# Mutating a minibinder against a bacterial DUF3240 family protein

Target, a bacterial DUF3240 family protein: MKFLIITSVKEHEKDVLNLFKKAKITAFSDVDINGFKTNSAENLIDNWFSNSTDKIRSTLFFTFTEKEKIAVLLEAFKQFNQQKNLINPLRAIVLDVAQFI

Starting minibinder, 83 residues: SSEAILVLKFPNEEDAEEFMSALERKVEEYGADVTFELVKDDGGYYIIEITVKSEEDLMLFAKAFAEAFEEALAEAEEEESSS

The two are predicted to dock like this:
């Protein structure tokens, strides 16, 4: 059992949902966040200090799932990010779970 | 109610303490009821054990973690570009 955190810019939200279906991840939660561009430190700084309306609307997904489903998902994410050569790639963080009740 | 104990593993104490401090600040900002413990395992790794007691706190924790992680990535990119 693992805890999975995924971030995506809003324009790729549907792609994430499709990739979840491929990995058979059917139970998850999502929440809107103001995210960062990850291809440049300068862009991240601009987003934090900017007085402009140029914010990166993003969605955070999280779920508890099996490592086998995560392996399928991470492979799909790598292919999606590489195929699109994305400025704002899909990101996944996987944490170990010592206990879940 | 749902309770989870999540684990982060670090090769050295300084990185573990630095990230745990950043994460604690973010968790406090969101008002999540999350407990942190830093322990050293027998293999010499530093483990942050994170206890989350509810689904509401889990959502707040996930937001806090993503922000702390993105900030850590930004700092790493700045160090790389300054070489």
């Amino acid at each position: 059992m693992k805890f999975l955190i995924i971030t995506s810019v809003k324009e790729h939200e549907k792609d994430v949902l499709n990739l979840f279906k491929k990995a058979k991840i059917t139970a998850f939660s999502d929440v809107d966040i103001n995210g960062f561009k990850t291809n440049s430190a300068e862009n991240l700084i601009d987003n934090w200090f900017s007085n402009s309306t140029d914010k990166i609307r993003s969605t955070l997904f999280f779920t508890f799932t099996e490592k086998e489903k995560i392996a399928v998902l991470l492979e799909a994410f790598k292919q999606f990010n590489q195929q699109k050569n994305l400025i704002n790639p899909l990101r996944a963080i996987v944490l170990d779970v010592a206990q879940f009740i | 109610s749902s309770e989870a104990i999540l684990v982060l593993k670090f090769p050295n104490e300084e990185d573990a303490e630095e990230f745990m401090s950043a994460l604690e600040r973010k968790v406090e900002e969101y008002g999540a009821d999350v407990t942190f413990e830093l322990v050293k395992d027998d293999g010499g790794y530093y483990i942050i054990e994170i206890t989350v007691k509810s689904e509401e706190d889990l959502m707040l924790f996930a937001k806090a973690f993503a922000e702390a992680f993105e900030e850590a990535l930004a700092e790493a990119e700045e160090e790389e570009s300054s070489s």

The site is a largely hydrophobic face of the target's β-sheet. The binder's first strand pairs with the target's C-terminal strand through backbone hydrogen bonds, while its second helix lies across target F3, I5, V31, I33, F62, F64, I93 and L95.

All structures and outcomes here are computed, and none comes from an assay. Each step mutates the working design, the best so far, and is compared with it.

## 1. What does E67→Q do?

Prediction: The calculation favors it. E67, in the second helix, has no lasting contact with the target, whereas glutamine rests against target F36. A neutral amide may sit more comfortably beside that ring than a charge. Q67 joins the working design.

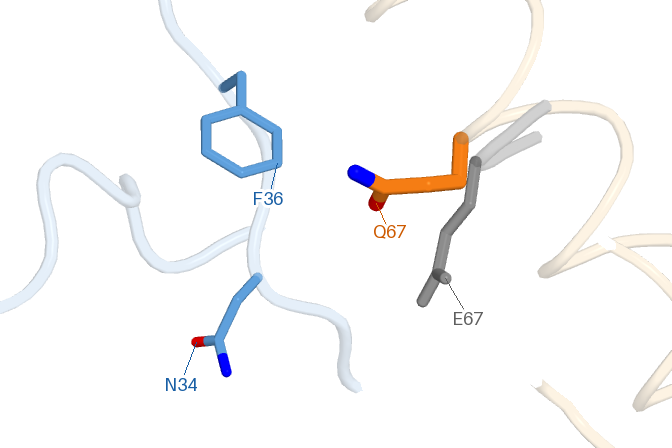
E67→Q near target N34 and F36, with the old side chain gray, the new one orange and target residues blue. These views use one predicted model apiece and draw its polar contacts as dashes; only those that persist from model to model count as bonds in the text.

## 2. How does K63→Y + Q67→M fare?

Prediction: It scores about level. In the second helix, K63 lies against target V31 and I33. Tyrosine keeps I33, gives up V31 and hydrogen-bonds to the backbone of target N34, while M67 trades target F36 for G35. Gains and losses may cancel, and neither mutation is kept.

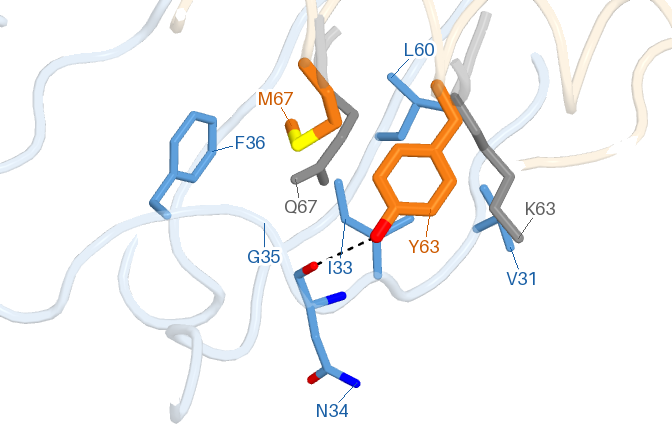
K63→Y + Q67→M with target V31, I33, N34, G35 and F36.

## 3. What about K63→I?

Prediction: It is expected to help. Isoleucine meets the same target residues as lysine, V31 and I33, but probably suits them better because it brings no charge to a hydrophobic patch. I63 is carried forward.

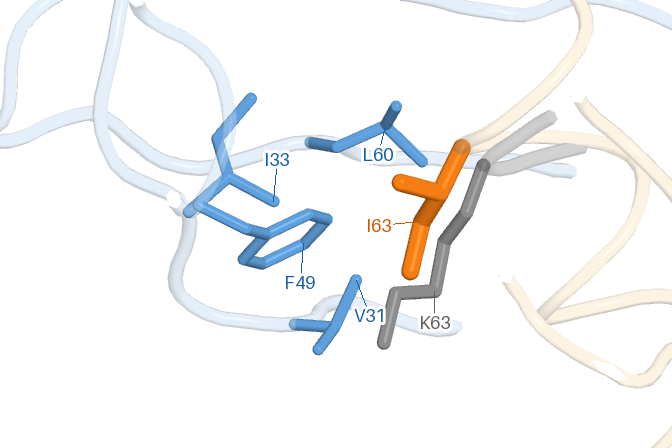
K63→I beside target V31, I33, F49 and L60.

## 4. What follows from F65→I?

Prediction: The result is essentially unchanged. F65 reaches from the second helix to target I5, I93 and L95, while the smaller isoleucine reaches only L95. Binder F61 also loses target F3, and binder E70 stops resting on target R91. The contacts do not explain why this costs so little. F65 stays.

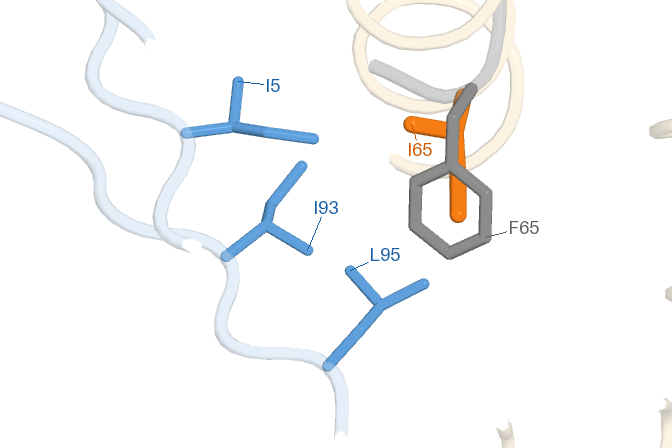
F65→I with target I5, I93 and L95.

## 5. How does the calculation treat M59→K?

Prediction: It shows no real preference. Both side chains extend from the second helix onto target V31 and F62, so lysine's hydrocarbon stem can apparently stand in for methionine. Binder E70 loses its salt bridge to target R91 with no evident net cost. M59 is retained.

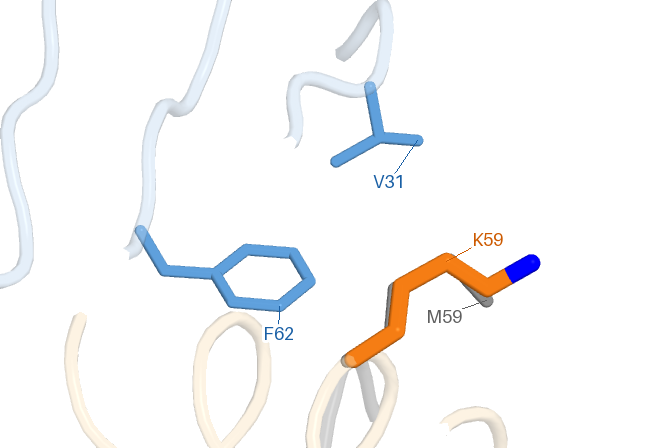
M59→K next to target V31 and F62.

## 6. Does E78→A make a difference?

Prediction: Hardly any. Neither side chain holds a contact with the target from this spot late in the second helix, so there seems little to gain or lose. E78 remains.

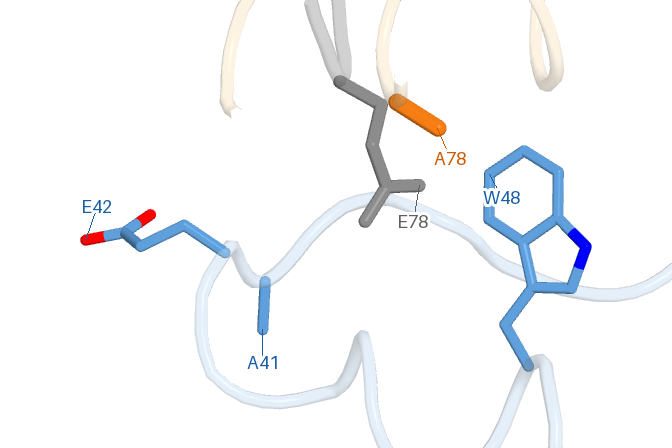
E78→A with target A41, E42 and W48.

## 7. What does L58→V + E77→I bring?

Prediction: The pair scores below the working design. Early in the second helix, V58 still meets target F3, F62 and F64. Near the far end, I77 touches target N39, where glutamate had no partner. Binder L6 exchanges target F64 for V97, and binder M59 loses target V31. The shorter valine may fill the aromatic cluster less well, but its effect is not isolated. Both are dropped.

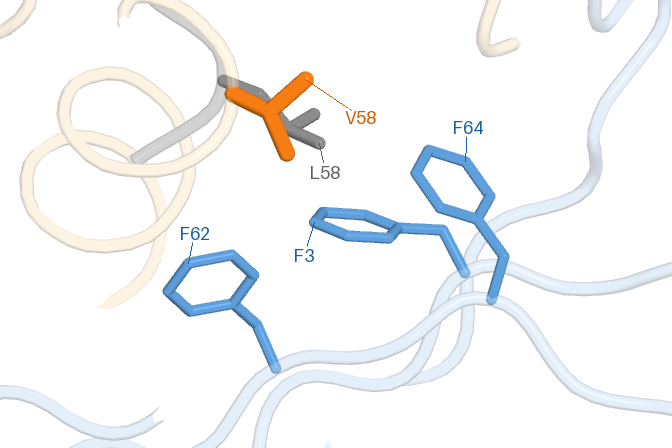
L58→V with target F3, F62 and F64.

## 8. What happens with Q67→E?

Prediction: Computed affinity holds roughly steady. Q67, now modelled against target W48, gives way to a glutamate against target F36. This reverses step 1 without erasing its gain, so any preference for glutamine may depend on the surroundings, which now include binder I63. Q67 stays.

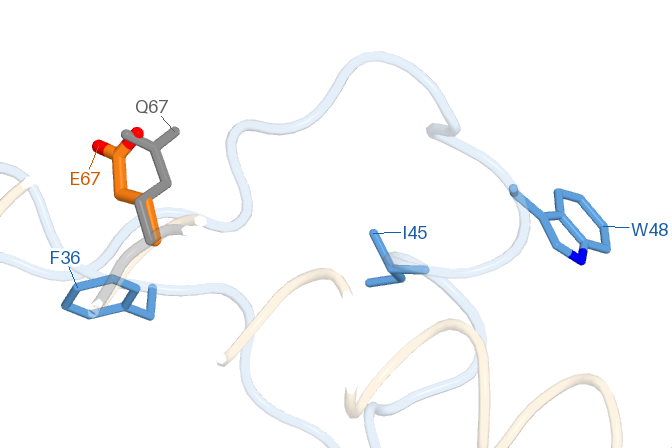
Q67→E among target F36, I45 and W48.

## 9. Where does E77→A lead?

Prediction: It comes out about even. Neither residue engages the target consistently, which suggests that this part of the second helix contributes little. The working design keeps E77.

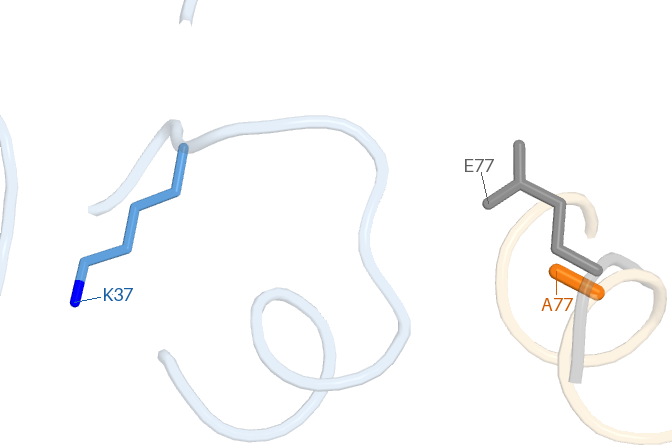
E77→A near target K37.

## 10. What is the effect of E70→K?

Prediction: It is strongly disfavored by the calculation. E70, midway along the second helix, lies against target W48 and forms a salt bridge with target R91. The lysine variant cannot be placed reliably on the target, so its contacts are unknown. Repulsion from R91 is a plausible cause, since losing the bridge was tolerated in step 5. The mutation is discarded.

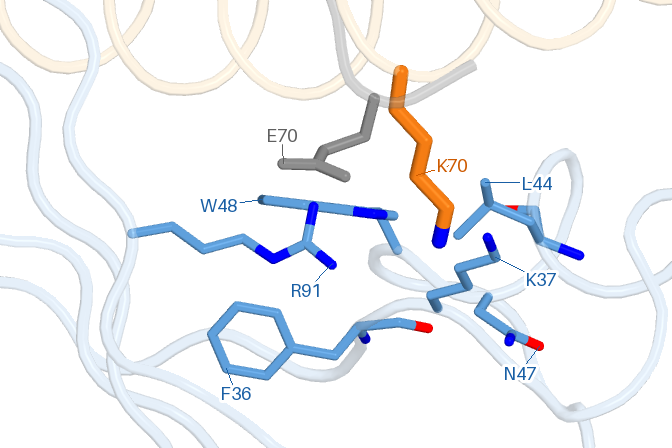
E70→K, laid onto the earlier design's pose, with target K37, W48 and R91.

## 11. How does A62→P + A66→I compare?

Prediction: Predicted affinity falls sharply. Both positions face the target's sheet from the second helix. P62 keeps alanine's contacts with target F3, I5 and F62 and adds L60, while I66 presses on target I5 and T7, which alanine only grazed.

Elsewhere, binder L6 gains target V97, but binder L58 loses target F3 and F62, and binder M59 loses target V31. Proline may distort the helix, or the bulkier isoleucine may prop it away from the sheet. Both alanines stay.

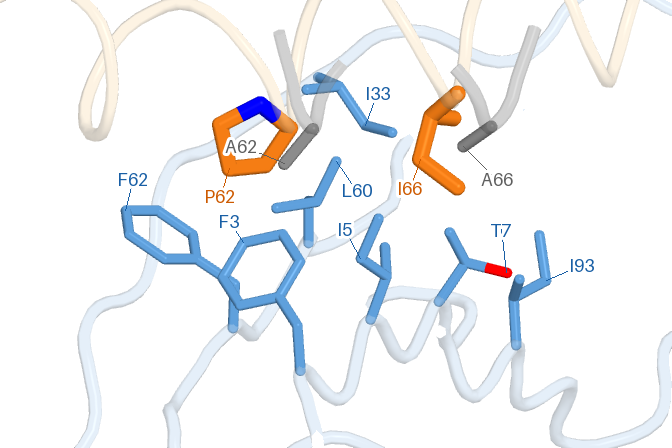
A62→P + A66→I with target F3, I5, T7, L60 and F62.

## 12. What comes of E3→L + Y30→R + E70→F?

Prediction: The trio scores above the working design. Position 3, in the binder's opening loop, keeps its backbone hydrogen bond to target I101. Position 30, in the first helix, has no regular target contact before or after.

F70 gives up target W48 and the salt bridge, and lies against target R91 and I93. An aromatic ring can suit both arginine and isoleucine, making F70 a likely contributor, though it is never tested alone. All three are carried forward.

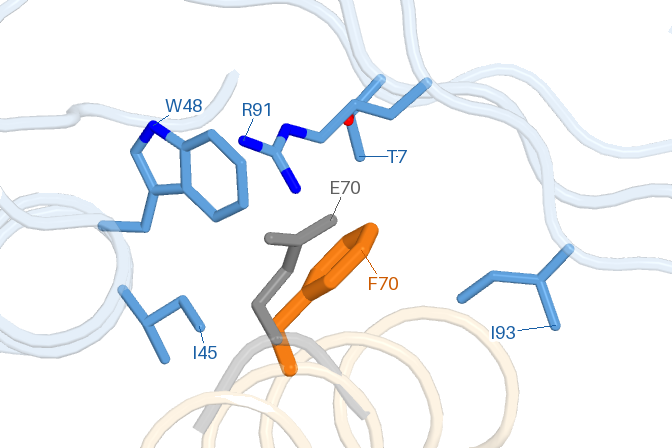
E70→F with target T7, W48, R91 and I93.

## 13. What does E78→Q change?

Prediction: The outcome is much the same. Binder E78 now sits near the like charge of target E42, and glutamine removes that pairing without finding a partner. Any repulsion at the helix end appears minor. E78 is retained.

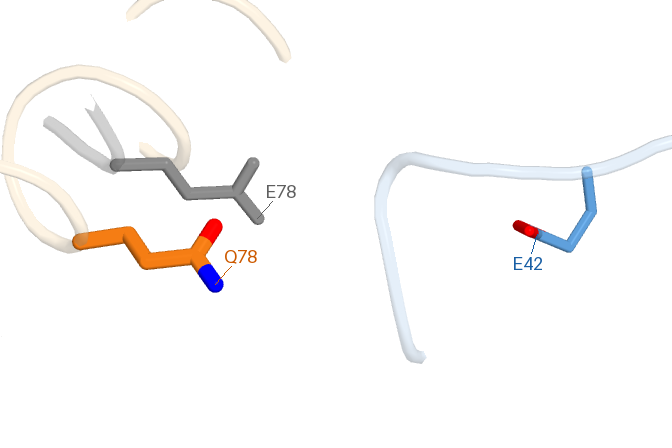
E78→Q near target E42.

## 14. How is L58→G + A62→F + E71→Y judged?

Prediction: It is expected to hurt badly, and no dependable bound structure emerges. The original helix residues all touch the target: L58 at F3, F62 and F64, A62 at F3, I5 and F62, and E71 at I45. Glycine removes a hydrophobic side chain and can loosen a helix, while phenylalanine may not fit alanine's space. The causes cannot be separated, and none of the three is kept.

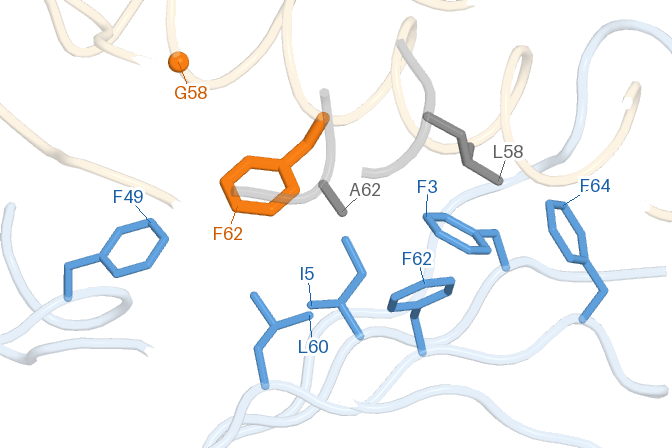
L58→G + A62→F with target F3, I5, F62 and F64.

## 15. What results from I63→F + E71→W + E78→D?

Prediction: It scores far below the working design. Along the second helix, F63 moves from target V31 to I33 and L60, W71 loses glutamate's contact with target I45, and D78 is no longer close to target E42. Position 78 tolerates other changes, so the large rings are likelier causes, though tyrosine at 63 was accommodated in step 2. All three are set aside.

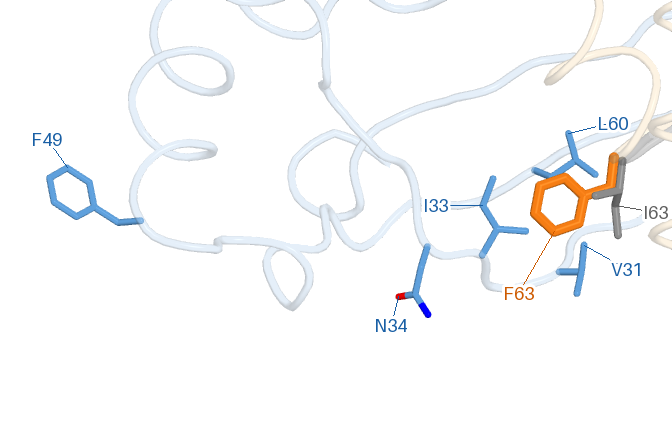
I63→F with target V31, I33 and L60.

## 16. How does A4→Q turn out?

Prediction: The calculation disfavors it. A4, in the binder's first strand, tucks against target F64. Glutamine only brushes target Q99, and binder L6 loses target L95. A longer, polar side chain may unsettle the packing beside the paired strands. A4 stays.

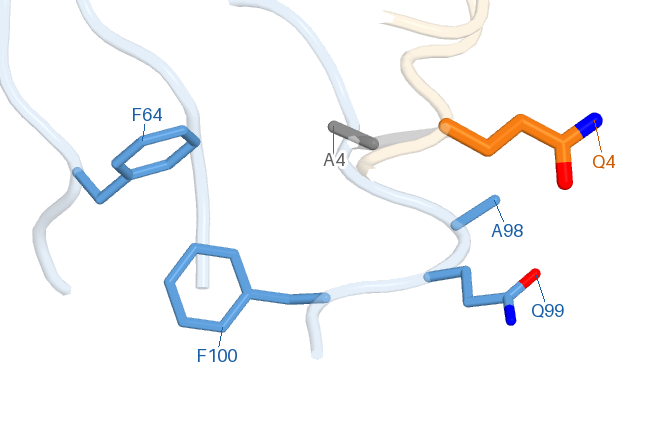
A4→Q with target F64, A98, Q99 and F100.

## 17. And I63→A?

Prediction: Computed affinity drops. Isoleucine covers target V31, whereas alanine just skims target L60. Taken with step 3, this suggests that the helix needs enough side chain here to reach the hydrophobic patch. I63 remains.

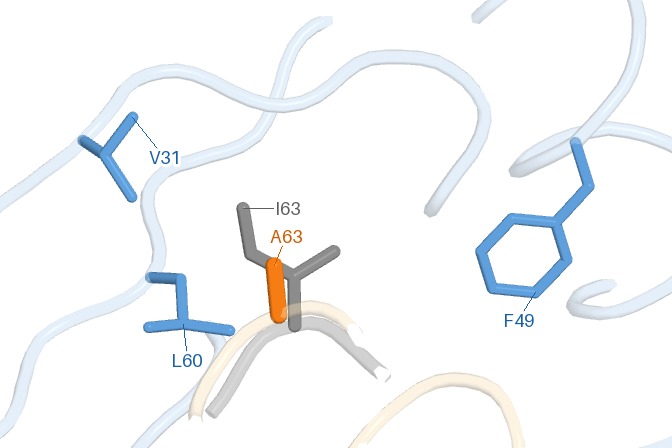
I63→A with target V31, F49 and L60.

## 18. What does A4→S + F69→M + E71→F do?

Prediction: The combination is expected to hurt. In the strand, S4 makes only glancing contact with target F64, Q99 and F100. In the helix, M69 keeps target I93, but F71 loses target I45 and binder F70 loses target I93. Weakened contact with F64 echoes step 16, although no single mutation can be blamed. None is kept.

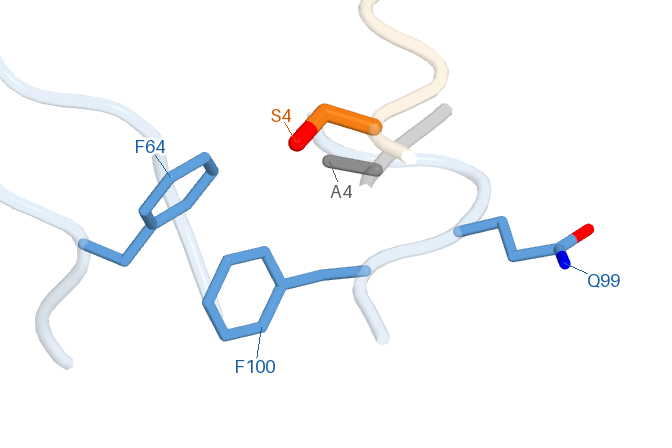
A4→S with target F64, Q99 and F100.

## 19. How does L8→R + F61→M fare?

Prediction: Predicted affinity rises. L8, in the first strand, rests on target L95, which arginine scarcely reaches. F61, in the second helix, meets target F3 and L95, while methionine only grazes F3. Binder A66 gains target F36. The helix may settle differently, but these mostly lighter contacts do not readily explain the gain. Both mutations are kept.

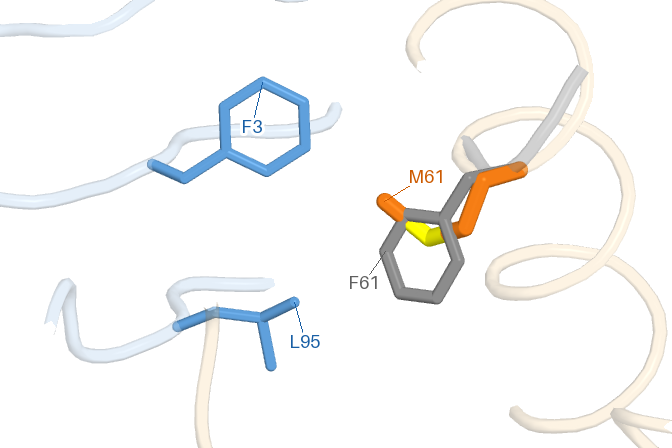
F61→M with target F3 and L95.

## Which design is best overall?

The design from step 19 scores far above the start, and its interface is predicted with confidence. It carries E3→L + L8→R + Y30→R + F61→M + K63→I + E67→Q + E70→F.

Final sequence: SSLAILVRKFPNEEDAEEFMSALERKVEERGADVTFELVKDDGGYYIIEITVKSEEDLMLMAIAFAQAFFEALAEAEEEESSS

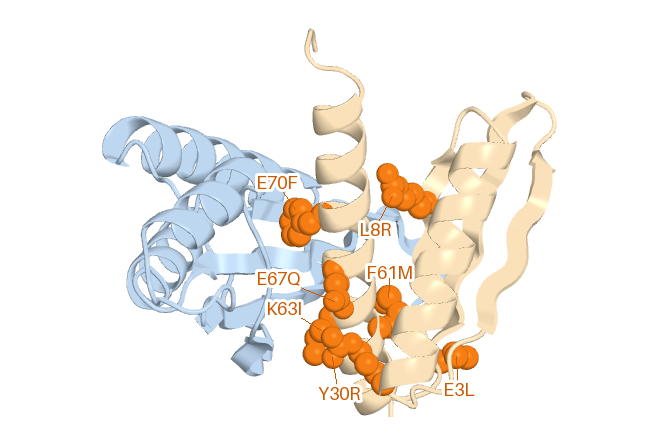
The final complex, with the target pale blue, the binder pale orange and side chains that differ from the start as orange spheres.

## What does this target want from a binder?

The predictions favor a paired strand beside a largely hydrophobic helix face. Binder L3, I5 and V7 make backbone hydrogen bonds to target I101, A98, Q99 and D96. Small, nonpolar A4 fits against target F64, and binder L6 covers target F3, F64, L95 and V97.

On the helix, the favored design places leucine at 58 against target F3, F62 and F64, and keeps alanines at 62 and 66, close to the target's surface. Position 63 does best with a medium-sized hydrophobic side chain on target V31 and I33. Binder F65, F69 and F70 gather around target I93, with F70 also meeting target T7, F36 and R91. Neutral Q67 beside target F36 is a less certain preference, and positions 59, 65, 77 and 78 tolerate the single mutations tried.

The calculations argue against lysine at 70, glutamine at 4 and alanine at 63. With less certainty, because these were tested only in combination, they also disfavor shrinking 58, proline or added bulk at 62, added bulk at 66 and aromatic residues at 71.